Student: The target is an aminomethyltransferase from Alphaproteobacteria, or possibly one domain of it: MSELKQTQLHARHVAAGAKMVPFAGYEMPVQYPLGIMREHLHTREKCGLFDVSHMGQCFIIADDGTFVTAAKALEKLVPADIQSLEPGQQRYSQFLNKDGGILDDLMISRLCLDGHEHWLYLVVNAGCKHQDYAHLEKHLPDGIKLSIKDDSISLIALQGPKAADVLGDMAPALKDLTFMTHTDLPVGKNDIWCHVSRSGYTGEDGYELAVKHEDVDRFVEEMLEYKDVELIGLGARDSLRMEAGLCLYGHDIDTTVSPIEAGLIWSVPKHRRNGGDYFGAARIKADIADKQSKRLVGILPEGRAPAREHTEIQDLDGNTIGEITSGGFGPSVGGPVAMGYVARSHIKAGKDLNLIVRGKARPAKVVKLPFVPHNYHRG

The starting design is a minibinder of 66 residues: MPEFLRSPEAVERLREILRDLDREDAEELVGEIFGIRASRRYRRLYGEPEEEDVREVEEILRFLRG

Co-folded model of the target and the binder:
């Protein structure tokens, strides 16, 4: 077995009593002594602190010093509109292969730091980052520099209704930041320079922070002085995102599905839906036109039995119409929640389904995502 | 024993959630709630369970149903 990497917060996780597990080549905390259910609920009620430093980070910078050159280059690889980003904005998108299958999903930011407004900043999934970097190196044209930051920058998140109180106390300007925007500033009593976005993976209000490796442990120490802040592991991160209706790469999305099938059409602007010179454009156009194509939906089992990934979905007549891709216990919902692909005939909320477990039908319903309302701060 | 199980309220809630589940469903749910690799979800994310993981799930379930 290959030796697992450690984040800059690894010693802190161990000292805090975390149960450490392998994830994406890293030794990561799945939970702390508080436990997954309490960590989840604390995030929803107060705020939780997450180490996400295992994720990938890079900059894309055009040698000619212009934003538009870098943005046009990236638009060949993602369906999102990058050229329209204003400094300080960020946007969700996906890398696609030539067939329109999803290679990864990612966050793309245009920096607002003075002298850097032509820089694109990308955050990519931990398990995909090396393939993403190779994909960028292969397909970005000459004159575009890729600068990988995994070895120098840590990522953390503070998520929940109290997050703005904590970070607003540490840097008052952060209270004015709105969802999917970011700024760069010194934060806290030690004036630690952070790139701070108002975004997250919980459905709650919250922030994601990029902090230098050398500063992150001291920064986290200060955050933990706030009584409302608790450390949160990967277990609660998964239940939180599932209740918020958010995809997990490798489970709800992979190379077998397009952004249209995955319910991500909102991430593809109208002017890019009818063709274009970018990977996956033809598949996106085709899937929009296809009245038979499957869609990712929310699924609520009617009982207390867990929904399992790969469970067969049938209509009430016994026909196979799809498959569960995520299933788990939602502590805020108080029961099982699931996501899965279903035939076009069954995508409307309220449709009855059967989940086939060990040869027996278990009733479930299609529901509109998210299971728990989002609480984003839009200003 | 996991810290969550020291709360009588938490134990009561878990017993209600697990009531009438068959053994396989109950073991899966316990593994997921307590972050143990014996659950299918956690096995896919974090690797194959060890014998200790399986025993831990069984012990917790026995406590909750005993």
């Amino acid at each position: 077995m290959s030796e697992l990497k450690q984040t800059q917060l690894h010693a802190r996780h161990v000292a805090a009593g975390a149960k450490m597990v392998p994830f994406a080549g890293y030794e990561m905390p799945v939970q702390y002594p508080l436990g997954i259910m309490r960590e989840h609920l604390h995030t929803r009620e107060k705020c939780g602190l997450f180490d996400v430093s295992h994720m990938g980070q890079c900059f894309i910078i055009a040698d000619d010093g212009t934003f538009v050159t870098a943005a046009k280059a990236l638009e060949k690889l993602v369906p999102a509109d990058i050229q329209s980003l204003e400094p300080g904005q960020q946007r969700y998108s996906q890398f696609l292969n030539k067939d329109g299958g999803i290679l990864d999903d990612l966050m793309i930011s245009r920096l607002c730091l003075d002298g850097h407004e032509h820089w694109l900043y990308l955050v990519v999934n931990a398990g995909c980052k090396h393939q993403d970097y190779a994909h960028l190196e292969k397909h970005l044209p000459d004159g575009i520099k890729l600068s990988i930051k995994d070895d120098s920058i840590s990522l953390i998140a503070l998520q929940g209704p109290k997050a703005a109180d904590v970070l607003g106390d540490m840097a008052p300007a952060l209270k004015d930041l709105t969802f999917m925007t970011h700024t760069d500033l010194p934060v806290g009593k030690n004036d630690i320079w952070c790139h701070v976005s108002r975004s997250g993976y919980t459905g709650e209000d919250g922030y994601e922070l990029a902090v230098k490796h050398e500063d992150v442990d001291r920064f986290v120490e200060e955050m933990l002085e706030y009584k409302d802040v608790e450390l949160i592991g990967l277990g609660a991160r998964d239940s939180l995102r599932m209740e918020a209706g958010l995809c997990l790469y490798g489970h709800d999305i992979d190379t077998t599905v397009s952004p249209i099938e995955a319910g991500l059409i909102w991430s593809v602007p109208k002017h890019r839906r009818n063709g274009g010179d970018y990977f996956g454009a033809a598949r996106i156009k085709a899937d929009i036109a296809d009245k038979q194509s499957k869609r990712l939906v929310g699924i609520l089992p009617e009982g207390r039995a867990p929904a399992r990934e790969h469970t067969e979905i049938q209509d009430l007549d016994g026909n196979t119409i799809g498959e569960i891709t995520s299933g788990g216990f939602g502590p805020s919902v108080g029961g099982p929640v699931a996501m899965g692909y279903v035939a076009r005939s069954h995508i409307k909320a309220g449709k009855d389904l059967n989940l086939i477990v060990r040869g027996k039908a278990r009733p479930a319903k299609v529901v509109k995502l998210p299971f728990v309302p989002h609480n984003y701060h839009r200003g | 024993m996991p810290e969550f199980l020291r709360s009588p309220e938490a134990v009561e809630r878990l017993r209600e959630i697990l009531r009438d589940l068959d053994r396989e469903d109950a073991e899966e749910l316990v593994g997921e709630i307590f972050g143990i690799r014996a659950s299918r979800r956690y096995r896919r994310l974090y690797g194959e369970p060890e014998e200790e993981d399986v025993r831990e799930v069984e012990e917790i379930l026995r406590f909750l149903r005993g």

Where do they meet?

Tutor: The target offers nonpolar surfaces around Met37, Pro306 and Phe329, and around Val21, Phe23, Val30 and Leu234. Its Arg308, Arg358 and Arg362 face acidic binder residues, while its Asp238 and Glu309 face arginines on the binder's third helix. All structures and binding outcomes here come from computation, not measurement.

Student: What does the mutation Y46N do?

Tutor: Binder Tyr46, in the third helix, lies against target Val21, Phe23, Val30 and Leu234. The variant ranks better and becomes the reference, the design that later variants build on and are compared with. Asn46 has no lasting contact, but the binder shifts and its Tyr42 reaches target Phe23 and Leu234. That rearrangement may make up for the missing ring.

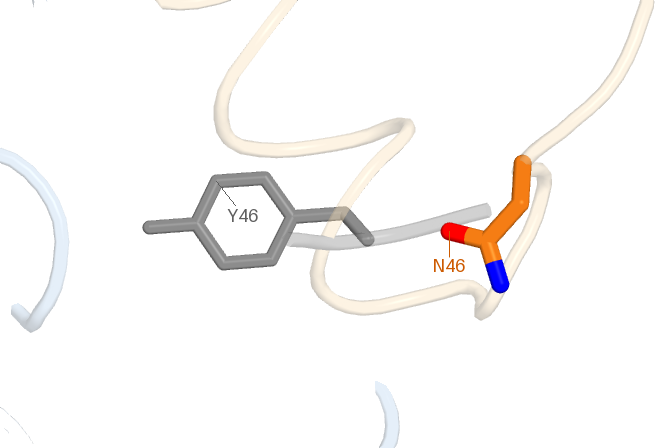
Y46N is shown with the old binder overlaid on the new pose, the old side chain gray and the new one orange; target residues, blue in close-ups, are too distant to appear. Here and below, any dashes link polar atoms that lie close in one sampled model; a bond that most other predictions lack is treated as absent in the text.

Student: What about F4L with R40H?

Tutor: Binder Phe4, in the opening loop, rests on target Met37 and Arg38, while binder Arg40, in the third helix, has no stable partner. The pair is predicted to improve binding, and both mutations are kept. Leu4 covers the same residues, His40 finds no partner either, and binder Glu16 regains a backbone hydrogen bond to target Arg304. Removing positive charge near target Arg308 may help, though neither mutation is tested alone.

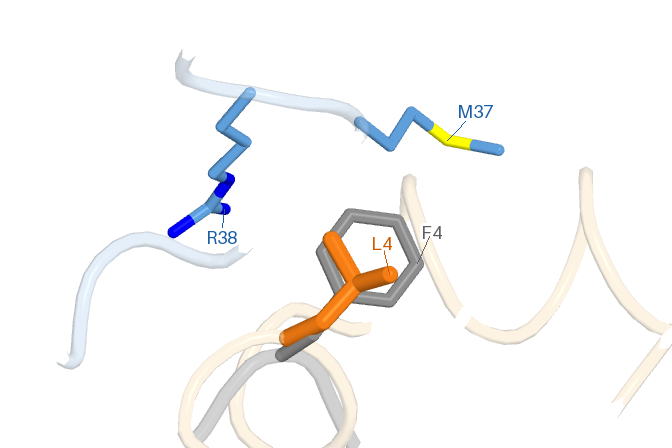
F4L is shown beside target Met37 and Arg38.

Student: How do R19L and D20W fare together?

Tutor: Both sit in the loop after the binder's first helix. Arg19 makes a backbone hydrogen bond to target Arg304 despite their like charges, and Asp20 grazes that residue. This variant ranks far worse and is dropped. Neither new side chain holds a contact, and binder Glu16 and Ile17 also lose their backbone bonds to Arg304. Two hydrophobic replacements probably disturb the loop's shape.

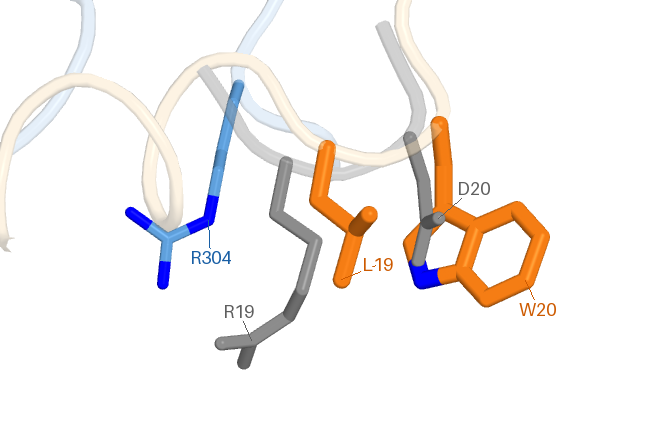
R19L and D20W are shown with target Arg304.

Student: And R37D?

Tutor: Binder Arg37, in the loop before the third helix, has no persistent target contact. The mutation is predicted to impair binding, so arginine stays. Asp37 makes no contact either, while binder Glu28 gains a salt bridge to target Arg358 and binder Arg41 a hydrogen bond to the backbone of target Gly327. These contacts do not explain the decline.

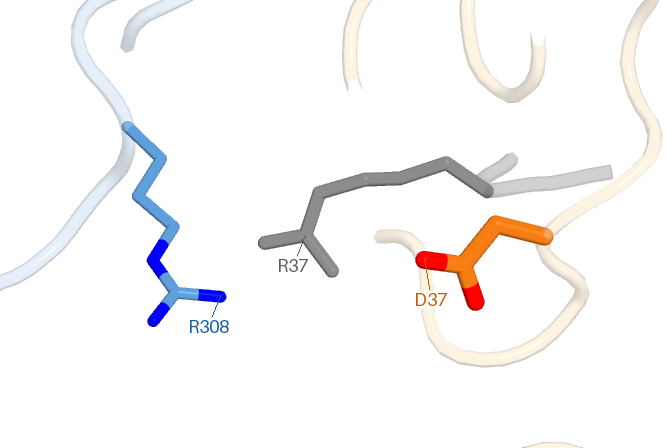
R37D is shown with target Arg308.

Student: What happens with L29I?

Tutor: Leu29, in the binder's second helix, leans on target Phe329. Isoleucine ranks worse and is not kept, although it touches both target Pro306 and Phe329. Its shape may fit less comfortably, but the contacts give no clear cause.

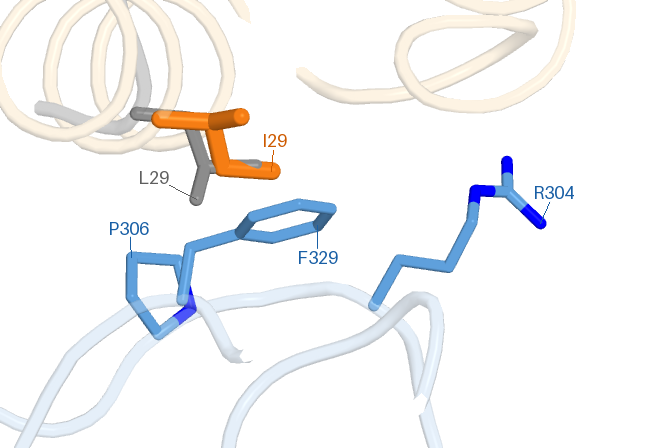
L29I is shown among target Arg304, Pro306 and Phe329.

Student: And L29D, at the same position?

Tutor: This again replaces the leucine against target Phe329. It is predicted to be severely damaging, and the reference stands. No reliable pose emerges, so new contacts cannot be described. Burying a charge against a nonpolar surface is a likely cost.

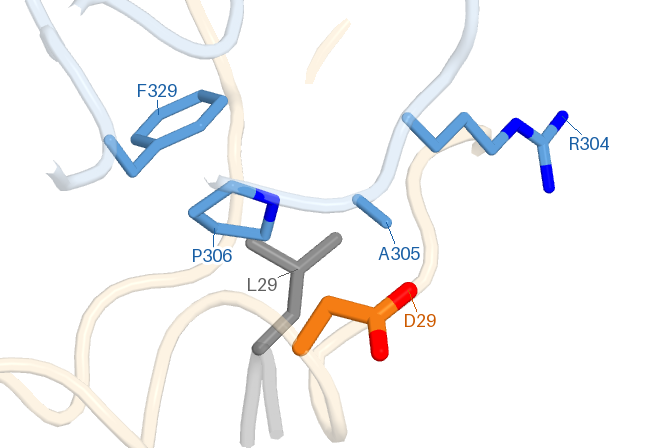
L29D is shown with target Arg304, Ala305, Pro306 and Phe329.

Student: Suppose E16D, D25A, F34Y and R37E come together.

Tutor: Binder Glu16 and Phe34 make backbone hydrogen bonds to target Arg304 and Gln31, respectively. Binder Asp25, in the second helix, touches target Pro306 and forms salt bridges with Arg358 and Arg362, while binder Arg37 is unengaged. The combination ranks far worse and is discarded. The binder cannot be placed with confidence. Losing the Asp25 charge is a plausible cause, but any of the mutations could contribute.

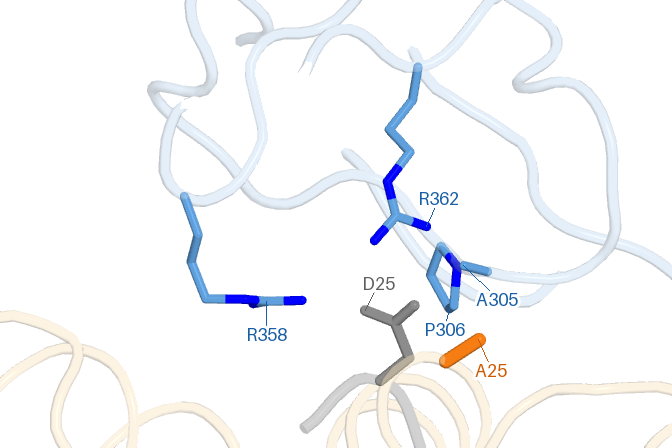
D25A is shown with target Ala305, Pro306, Arg358 and Arg362.

Student: What do E24Q and G35Y do?

Tutor: Glu24, in the binder's second helix, forms a salt bridge with target Arg358. Binder Gly35, in the following loop, only brushes target Lys19, Gln31 and Ile36. Together they are predicted to impair binding greatly, and neither is kept. Gln24 hydrogen-bonds to Arg358, Tyr35 meets target Val30, Ile36 and Gly235, and binder Asp25 slips off target Pro306. The lost charge pairing, or strain from replacing a flexible glycine, may outweigh the added packing.

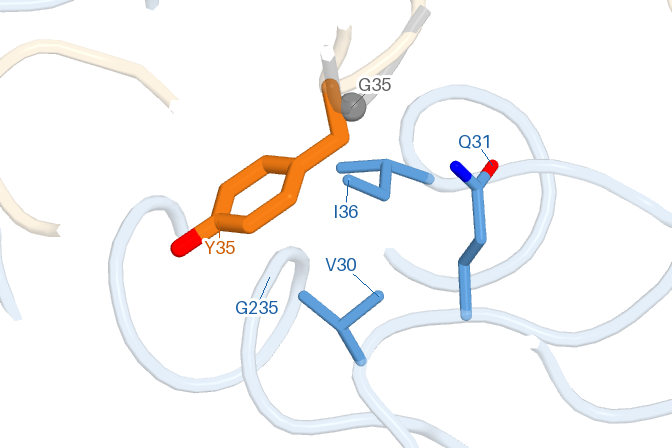
G35Y is shown with target Val30, Gln31, Ile36 and Gly235.

Student: How about E32Q?

Tutor: Binder Glu32, in the second helix, sits against target Gly328. The variant ranks far better and becomes the reference. Gln32 keeps that contact and hydrogen-bonds to the backbone of target Ala307 and Phe329. Elsewhere, binder Leu45 reaches target Asp238. A neutral amide can donate as well as accept hydrogen bonds, which probably suits this stretch of backbone better than a carboxylate does.

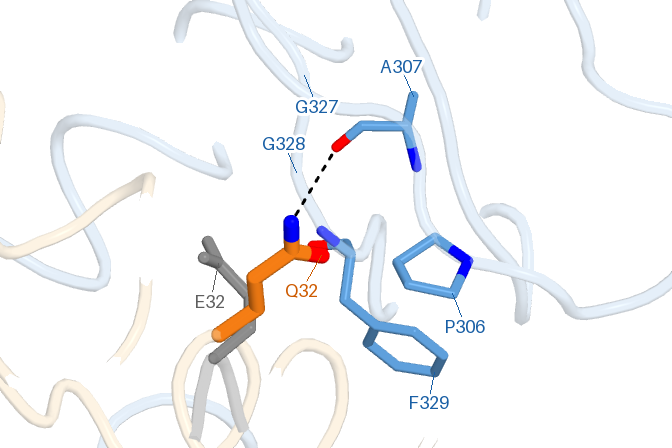
E32Q is shown with target Pro306, Ala307, Gly327, Gly328 and Phe329.

Student: What follows from H40Y?

Tutor: In this reference, binder His40 touches target Glu309. Tyrosine is predicted to be very damaging, so histidine remains. Tyr40 has no settled contact, binder Tyr42 loses target Gly235, and binder Arg44 no longer lies against target Glu309. The larger ring may unsettle the seating of the third helix.

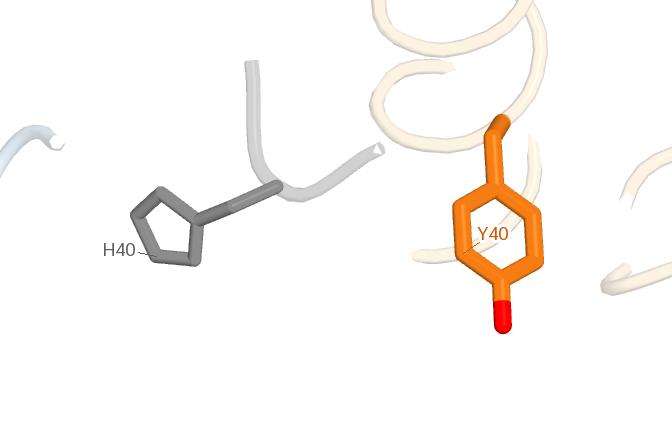
H40Y is shown with the old binder overlaid on the new pose and no target residue near enough to draw.

Student: What about L29V, I33L, Y42M and N46Y together?

Tutor: In the binder's second helix, Leu29 contacts target Pro306 and Phe329, and Ile33 shares Phe329. Binder Tyr42 covers target Val30, Ile36 and Gly235, while binder Asn46 touches target Val21 and bonds to the backbone of Pro22. The set is predicted to be advantageous, and all four enter the reference.

Val29 retains Pro306, Leu33 adds target Met37, and Met42 only skims Val30. Tyr46 again spans target Val21, Phe23, Val30 and Leu234. Binder Ser7, Arg13 and Leu14 also gain contacts. Since removing Tyr46 ranks better in the starting design, its value may depend on neighbors such as position 42, but no single mutation can take the credit.

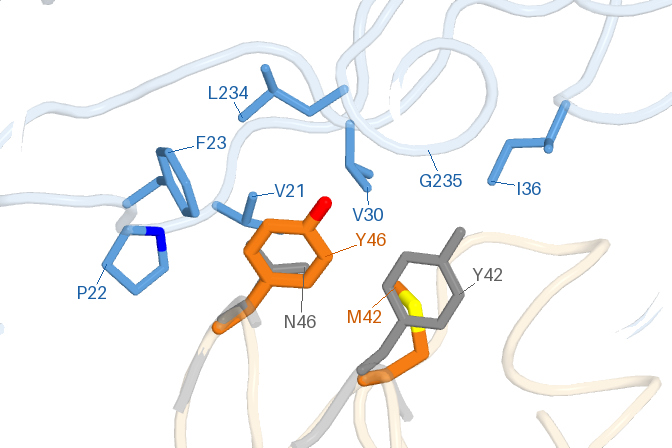
N46Y and Y42M are shown with target residues including Val21, Phe23, Val30, Ile36 and Leu234.

Student: What does R13L do?

Tutor: Arg13, in the binder's first helix, lies along target Met37 and hydrogen-bonds to the backbone of target Pro331. The mutation is predicted to be tolerated, ranking about level, and the reference is unchanged. Leu13 keeps the Met37 contact without the hydrogen bond, suggesting that this bond matters little.

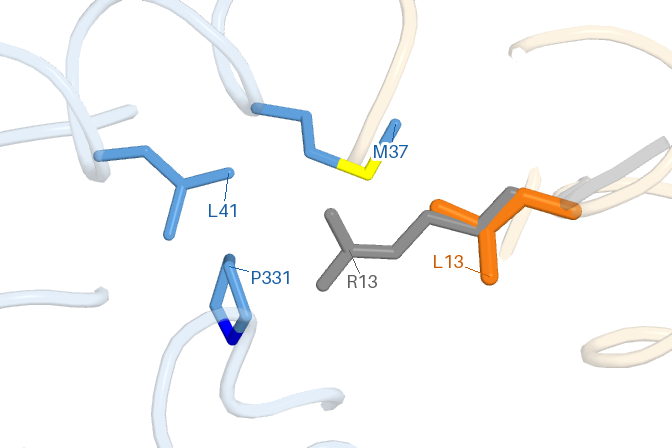
R13L is shown with target Met37, Leu41 and Pro331.

Student: And A10W, R13V, E28I and R41L combined?

Tutor: Binder Ala10, in the first helix, scarcely reaches target Arg38, and Arg13 has the contacts just described. Binder Glu28 touches target Pro306 and pairs with Arg308. Binder Arg41 forms salt bridges with target Asp238 and Glu309 and rests on Met242. The variant ranks worse and is set aside.

Trp10 lies on target Met37 and Arg38, Val13 loses contact, Ile28 touches Pro306 and Arg308 without charge pairing, and Leu41 hardly meets the target. The lost salt bridges may cost more than the tryptophan supplies, though the effects cannot be separated.

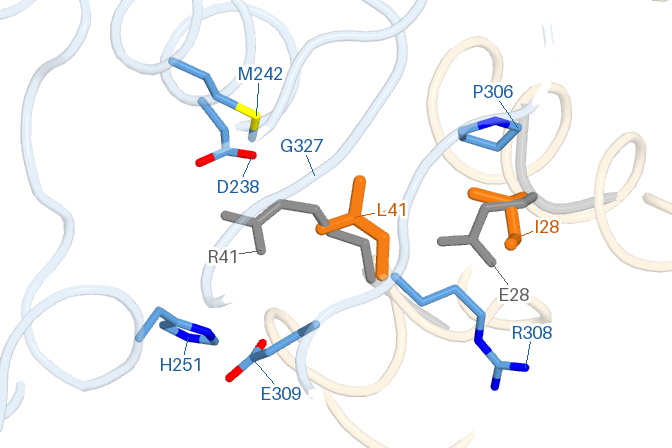
R41L and E28I are shown with target residues including Asp238, Met242, Pro306, Arg308 and Glu309.

Student: How does D25Q with F34Q compare?

Tutor: Binder Asp25 sits against target Ala305 and Pro306 and pairs with Arg362, while binder Phe34 makes its backbone bond to target Gln31. The pair ranks far worse and is not adopted. There is no trustworthy pose to inspect. Losing the acid may again be responsible, but both variants that replace Asp25 also replace Phe34.

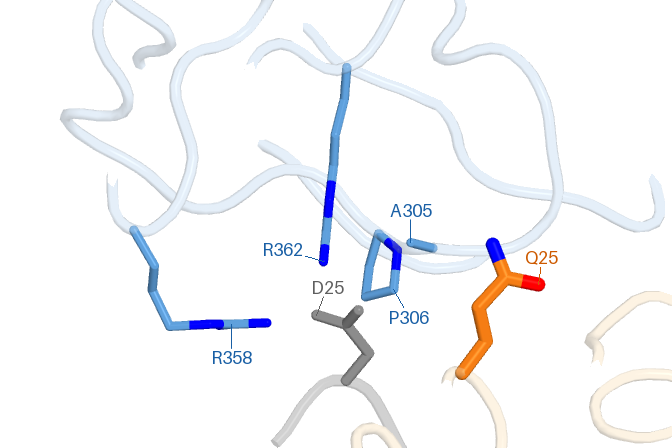
D25Q is shown overlaid on the reference pose, with target Ala305, Pro306, Arg358 and Arg362.

Student: Which design ranks best overall?

Tutor: The one carrying F4L, L29V, E32Q, I33L, R40H and Y42M, with Tyr46 restored. It ranks far better than the start and has a confidently predicted interface: MPELLRSPEAVERLREILRDLDREDAEEVVGQLFGIRASHRMRRLYGEPEEEDVREVEEILRFLRG

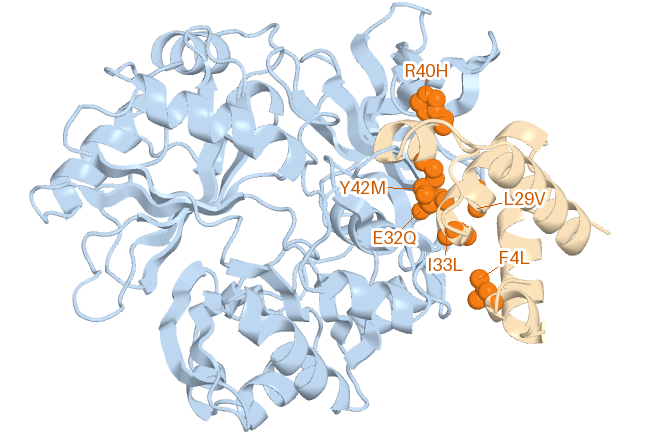
The whole final complex is shown with the target pale blue, the binder pale orange and side chains that differ from the start as orange spheres.

Student: So what does this target want from a binder?

Tutor: The predictions most clearly favor a neutral amide at binder position 32, facing the target backbone around Phe329. They also favor acids at 22, 24, 25 and 28 toward target Arg308, Arg358 and Arg362, and arginines at 41 and 44 toward the target's Asp238 and Glu309 patch, although that evidence comes from contacts and combined mutations.

For packing, the favored design places aliphatic side chains at 4, 29 and 33 across target Met37, Pro306 and Phe329, and tyrosine at 46, alongside methionine at 42, on the patch around target Phe23. The predictions argue against aspartate or isoleucine at 29, aspartate at 37 and tyrosine at 40. Less directly, they discourage bulky hydrophobic replacements in the binder's loops at 19, 20 and 35, where backbone shape appears to matter.